# Side-chain recognition between a minibinder and toxin HigB-1

The target is toxin HigB-1: MIKTFSDKSTKEFWDTGKSQRMPPANLRKASKKKLAMLNSATRLEDLRIPRGNRLEELHHDRRGQHSIAINDQFRVCFVWRDGDAYDVEITDYH

The starting design is a 94-residue minibinder: MNFLEEIGKLKDPKEAKRFLIRLGRAILKGEISEEEREKLIELLDKHFDKISDWVDLVLLQKIVAVLKARKDDPEAARVLEKQLKKVMDKVINQ

All structures and outcomes here are computed predictions rather than measurements, and real binding may differ.

## Helices 3 and 4 of the binder

The first mutant is A65->R, in binder helix 4, where the alanine only grazes target R43 and D46. By the model, it is less likely to bind than the starting design, which remains the parent. The arginine forms a salt bridge with target D46 and lies against I49, but it also brings its positive charge near target R43. Binder Q61 loses a hydrogen bond to the target backbone, and binder D45 loses contact with target I49. Repulsion and added bulk probably outweigh the new ion pair.

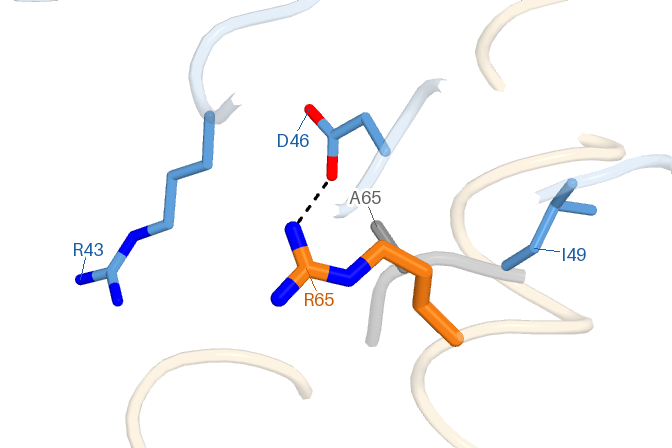
A65->R is shown with the old side chain in gray, the new one in orange, and target R43, D46 and I49 in blue. The close-ups each come from a single predicted structure, whose polar contacts are dashed; the text follows the consensus of the predictions, so the two can differ.

In helix 3, D45->Y replaces an aspartate that rests against target I49 and R51, holding R51 by both a salt bridge and a hydrogen bond to its backbone. The model finds this mutant far less likely to bind. It yields no reliable pose, so the reason must be inferred from the parent: a large, neutral ring cannot pair with arginine as a carboxylate does.

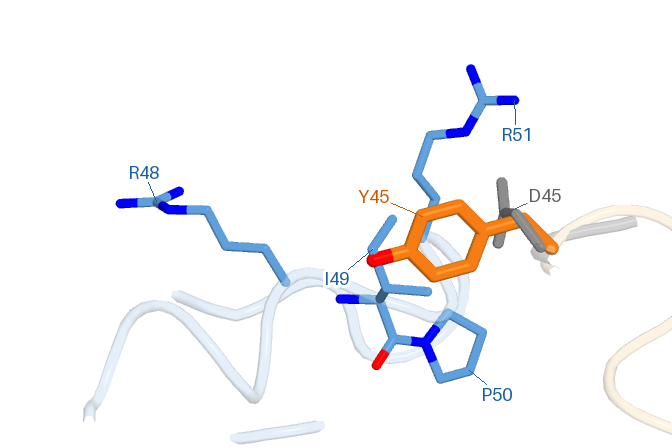
D45->Y is overlaid on the parent's pose beside target R48, I49, P50 and R51.

S52->D/V58->F/Q61->F/I63->Q alters both helices. In the parent, S52 hydrogen-bonds to target K33, V58 touches target S40, and Q61 hydrogen-bonds to target S40 and the M37 backbone, while I63 has no lasting partner on the target. Binding is predicted to be far less likely. No dependable complex emerges, and the blame cannot be divided among lost hydrogen bonds, added bulk and a possible disturbance of the binder's fold.

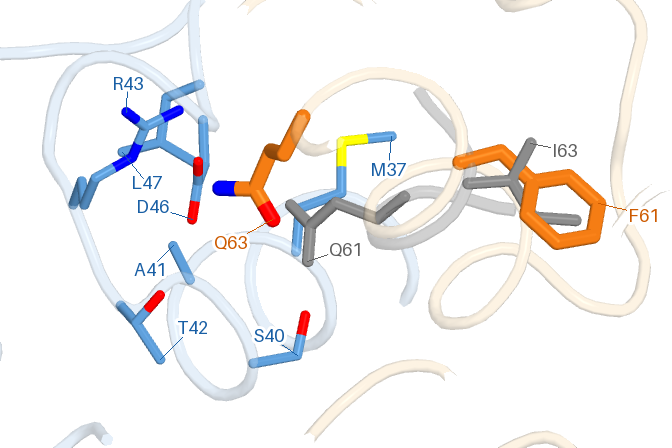
Q61->F and I63->Q are overlaid on the parent's pose, with target residues including M37, S40, A41 and D46.

F48->L removes a ring in helix 3 that lies on a nonpolar patch formed by target M37, I49 and P50. This mutant is far less likely to bind, according to the model, which cannot place it with confidence. Leucine is also hydrophobic, so the patch seems to ask for more than that, perhaps the breadth of an aromatic ring.

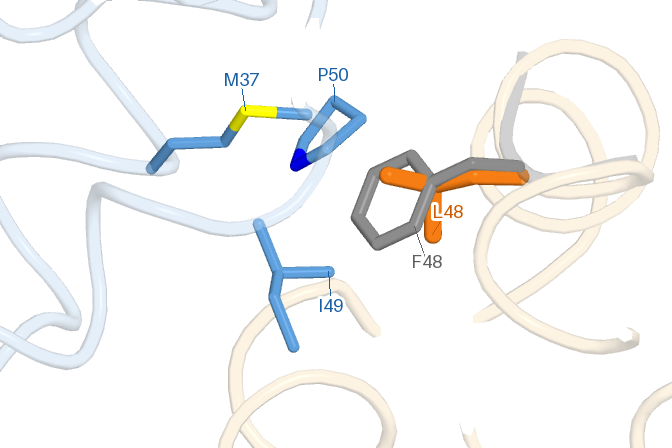
F48->L is shown with target M37, I49 and P50.

## Outlying positions and the contact face

L4->I exchanges one isomer for another in helix 1, at a position with no persistent target contact. By the model, the mutant is more likely to bind, and it becomes the parent. I4 also stays clear of the target, although binder L80 in helix 5 now meets target T42. A subtle repacking of the helices is possible, but the contacts do not establish a cause.

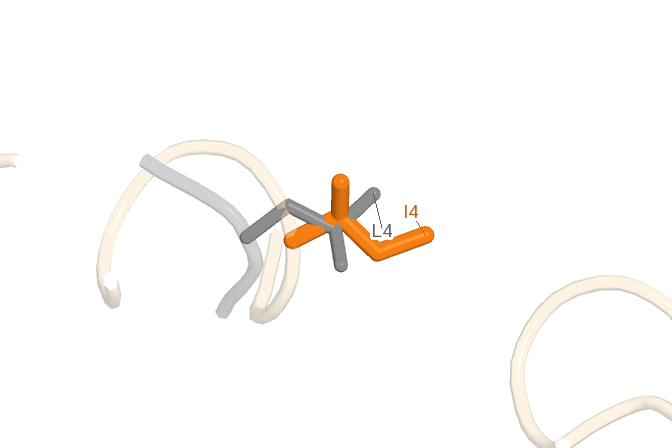
L4->I is shown, with no target residue near enough to draw.

D45->L/D53->W/K62->Q/A65->N spans the contact face. Binder D45 engages target I49 and R51, and D53 forms salt bridges with target K29 and K33. In helix 4, K62 hydrogen-bonds to target T42 and the S40 backbone, and A65 now sits against target D46. The combination is far less likely to bind in the prediction, and its pose is uncertain. Removing two carboxylates that face basic residues is a plausible cause, though no single mutation can be held responsible.

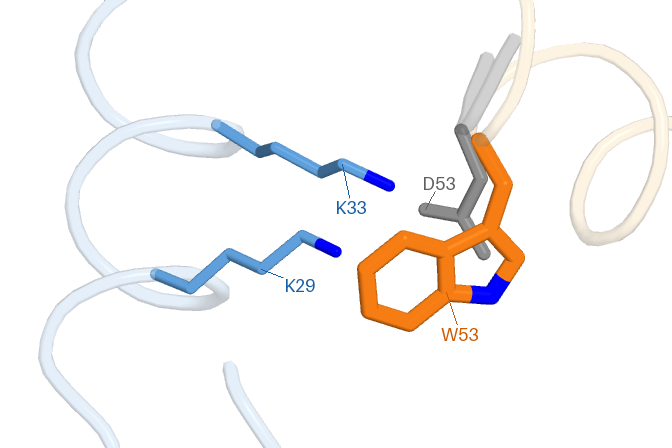
D53->W is overlaid on the parent's pose beside target K29 and K33.

F48->I returns to the binder ring that covers target M37, I49 and P50. The model rates binding far less likely and settles on no trustworthy arrangement. Leucine and isoleucine branch differently yet fare alike, which suggests that what both lack is a wide, flat surface.

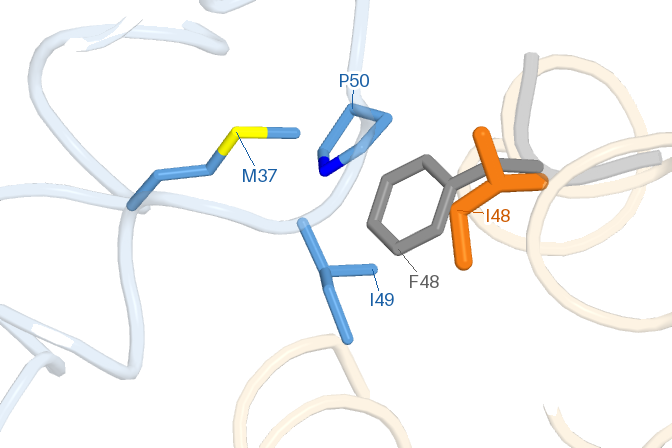
F48->I is shown with target M37, I49 and P50.

R70->M replaces an arginine in helix 4 that makes no sustained contact with the target. This mutant is predicted to be more likely to bind, so M70 joins I4 in the parent. The methionine finds no target partner either, and the contacts leave the gain unexplained. One possibility is that shedding a positive charge helps against a site rich in lysine and arginine.

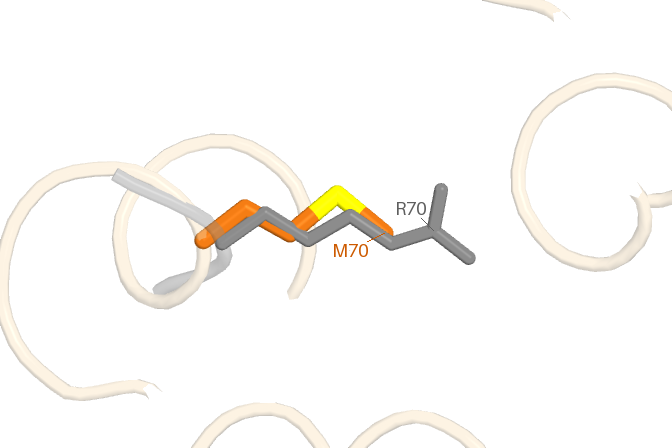
R70->M is shown, with no target residue within drawing range.

## Where helix 4 meets target M37, S40 and D46

Q61->R changes the glutamine that touches target M37 and hydrogen-bonds to its backbone and to S40. By the model, the mutant is far less likely to bind. The arginine preserves these contacts and even reaches target D46, while the backbone of binder D49 gains a hydrogen bond to target K33. Along helix 4, however, L57 parts from target K33, V58 from target S40, and K62 loses its bond to the S40 backbone. The long, charged side chain appears to fit at its neighbors' expense.

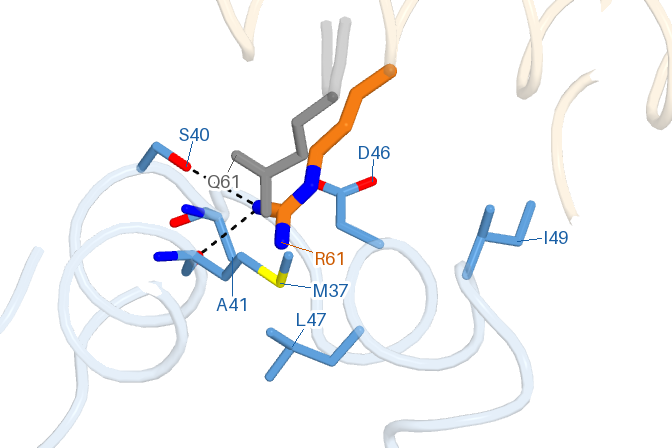
Q61->R is shown among target M37, S40, A41, D46, L47 and I49.

A65->H puts an imidazole in place of the methyl group resting on target D46. Binding becomes far less likely, by the model. The histidine still touches D46 and adds a hydrogen bond to its backbone, but binder Q61 and K62 lose their bonds to target M37 and T42, and binder L57 leaves target K33. As with arginine here, a larger residue probably keeps helix 4 from seating closely.

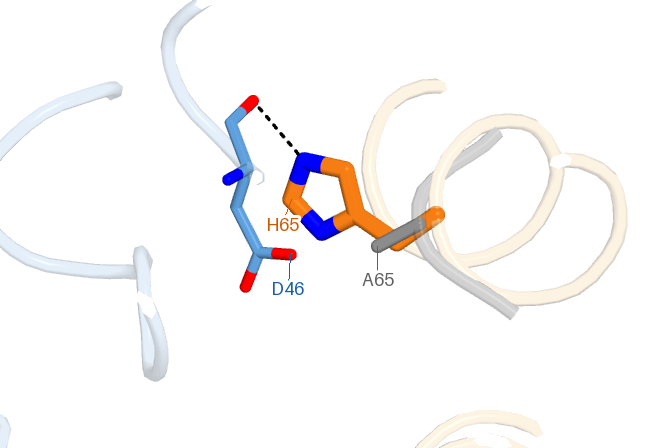
A65->H is shown against target D46.

F48->W/Q61->F/K68->V/D73->N reaches from helix 3 to the loop after helix 4. In the parent, F48 covers target M37, I49 and P50, Q61 bonds to target M37 and S40, K68 leans on target I49, and D73 only brushes target R43. The model finds the mutant more likely to bind, and all four mutations are carried forward.

F61 gives up the glutamine's hydrogen bonds and nestles among target M37, S40, A41, D46 and L47, while W48 covers target M37 and P50. V68 and N73 make only glancing contact. Elsewhere, binder I41 now meets target I49, and binder K62 lies against target S40. Broader nonpolar packing around target M37 is a reasonable explanation, but none of the mutations is tested alone. Q61->F also appeared in an earlier, disfavored combination, so it does not guarantee a gain.

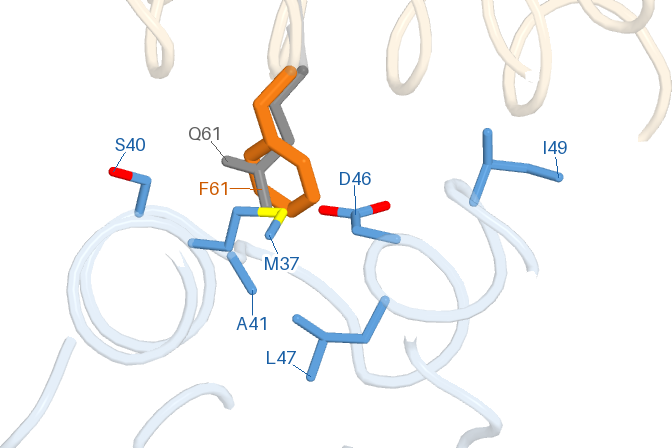
Q61->F is shown among target M37, S40, A41, D46, L47 and I49.

## Binder position 61 and its surroundings

D45->W/W48->L/F61->R/A76->Y changes residues in three helices. D45 holds target I49 and R51, W48 covers target M37 and P50, F61 occupies the pocket between target M37 and L47, and A76 in helix 5 touches target R43. This mutant is far less likely to bind, by the model, and has no well-defined pose. Related single mutations at binder positions 45, 48 and 61 were each costly, so several losses may be combining.

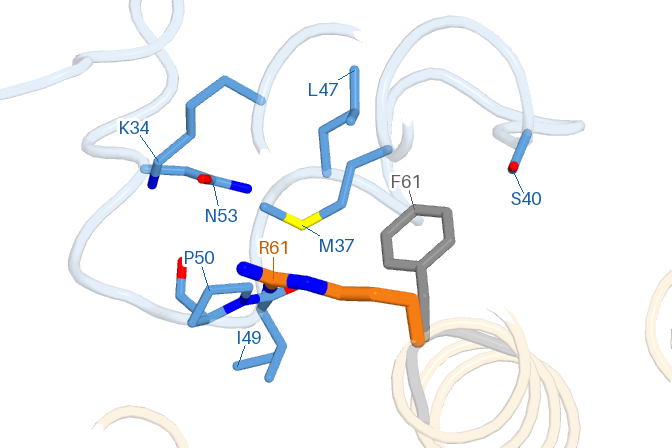
F61->R is overlaid on the parent's pose, with target residues including M37, S40, L47 and I49.

F61->Y adds just a hydroxyl to the ring surrounded by target M37, S40, A41, D46 and L47. The model judges it far less likely to bind. The tyrosine hydrogen-bonds to the backbone of target D46 and L47 but no longer packs against L47. Binder I41 and D45 both lose target I49, and binder K62 loses its bond to target T42. Making room for the hydroxyl probably shifts the binder, at a cost the new bonds do not repay.

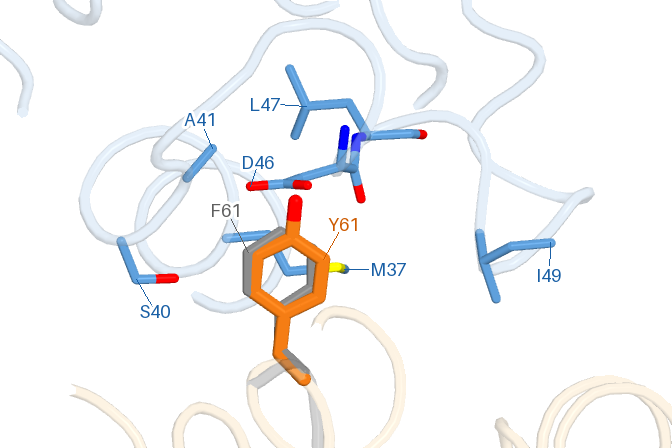
F61->Y is shown among target M37, S40, A41, D46, L47 and I49.

F61->E/A65->L/N73->Y/L80->I replaces the same ring, along with A65 on target D46, N73 at the fringe of target R43, and L80 on target T42. Binding is far less likely in this prediction. E61 touches target M37 and hydrogen-bonds to S40 but gives up the rest of the pocket. L65 stays on target D46, while Y73 and I80 have no stable target contact, and binder V68 takes over from I41 and D45 at target I49. A carboxylate near target D46 seems a poor substitute for the ring, though the other mutations may contribute.

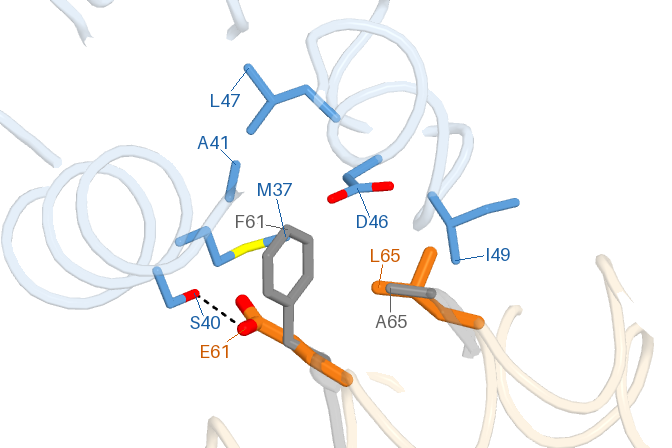
F61->E and A65->L are shown with target M37, S40, A41, D46, L47 and I49.

L57->W/V58->L/F61->W/A69->W enlarges four side chains in helix 4. L57 lies on target K33 and M37, F61 sits in its pocket, and V58 and A69 skim target S40 and R43, respectively. By the model, the result is far less likely to bind. W57 adds target A36, W69 reaches target E45, and W61 trades target L47 for I49, bonding to its backbone. L58 has no steady partner, binder I41 and D45 lose target I49, and binder K62 loses its bond to the target S40 backbone. The combined bulk may pry the interface out of register.

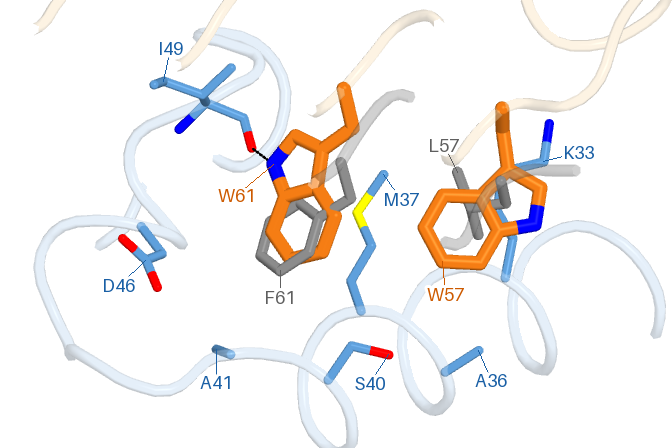
F61->W and L57->W are shown with target K33, A36, M37, S40, A41, D46 and I49.

F61->W alone enlarges the ring lying among target M37, S40, A41, D46 and L47. The mutant is predicted to be far less likely to bind. The indole keeps all those neighbors, adds target I49, and hydrogen-bonds to the target backbone at D46 and I49. Binder V68 also gains target I49, but in helix 3, I41 and D45 lose it, and W48 comes off target M37. Like tyrosine, tryptophan seems to gain local contacts by displacing others.

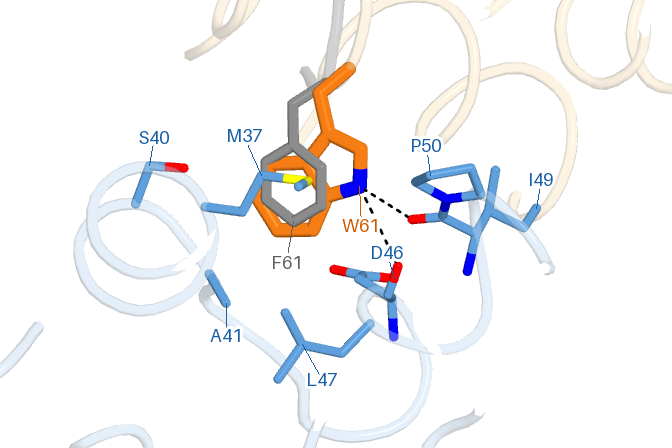
F61->W is shown among target M37, S40, A41, D46, L47, I49 and P50.

## The interface as a whole

The best design carries L4->I/F48->W/Q61->F/K68->V/R70->M/D73->N. By the model, it is far more likely to bind than the starting design, and its interface is predicted with confidence.

Its sequence is: MNFIEEIGKLKDPKEAKRFLIRLGRAILKGEISEEEREKLIELLDKHWDKISDWVDLVLLFKIVAVLVAMKDNPEAARVLEKQLKKVMDKVINQ

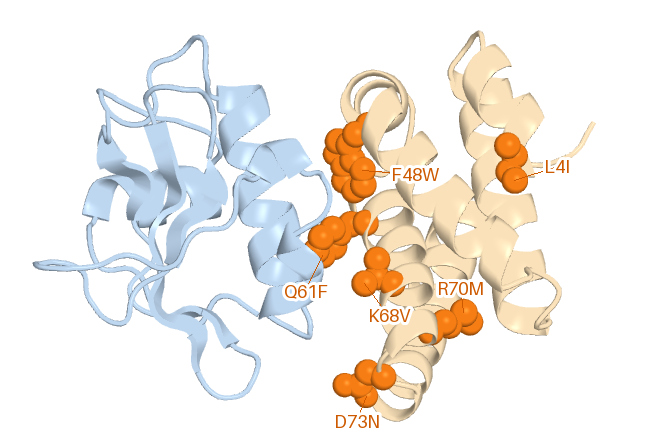
The final complex is shown with the target in pale blue, the binder in pale orange, and side chains that differ from the start as orange spheres.

Against HigB-1, the predictions favor two aromatic binder residues around target M37. Position 48 suits phenylalanine or tryptophan, which also covers target P50. Position 61 suits phenylalanine, reaching toward target A41 and L47. Binder L57 extends this packing over target K33 and M37, binder I41 and V64 meet target I49, and a small alanine at position 65 sits against target D46.

Around this center, the favored design matches polar partners. Binder D45 faces target R51, S52 and D53 engage target K33, D53 also pairs with target K29, and D72 pairs with target R43, which binder A76 touches. Binder K62 and Q83 hydrogen-bond to target T42, with binder L80 alongside.

The predictions disfavor leucine or isoleucine at binder position 48, tyrosine in place of the acid at 45, larger residues at 65, and arginine, tyrosine or tryptophan at 61. They can reward mutations away from the contact face, as at positions 4 and 70, but they repeatedly penalize an added hydrogen bond or salt bridge that comes with lost contacts elsewhere.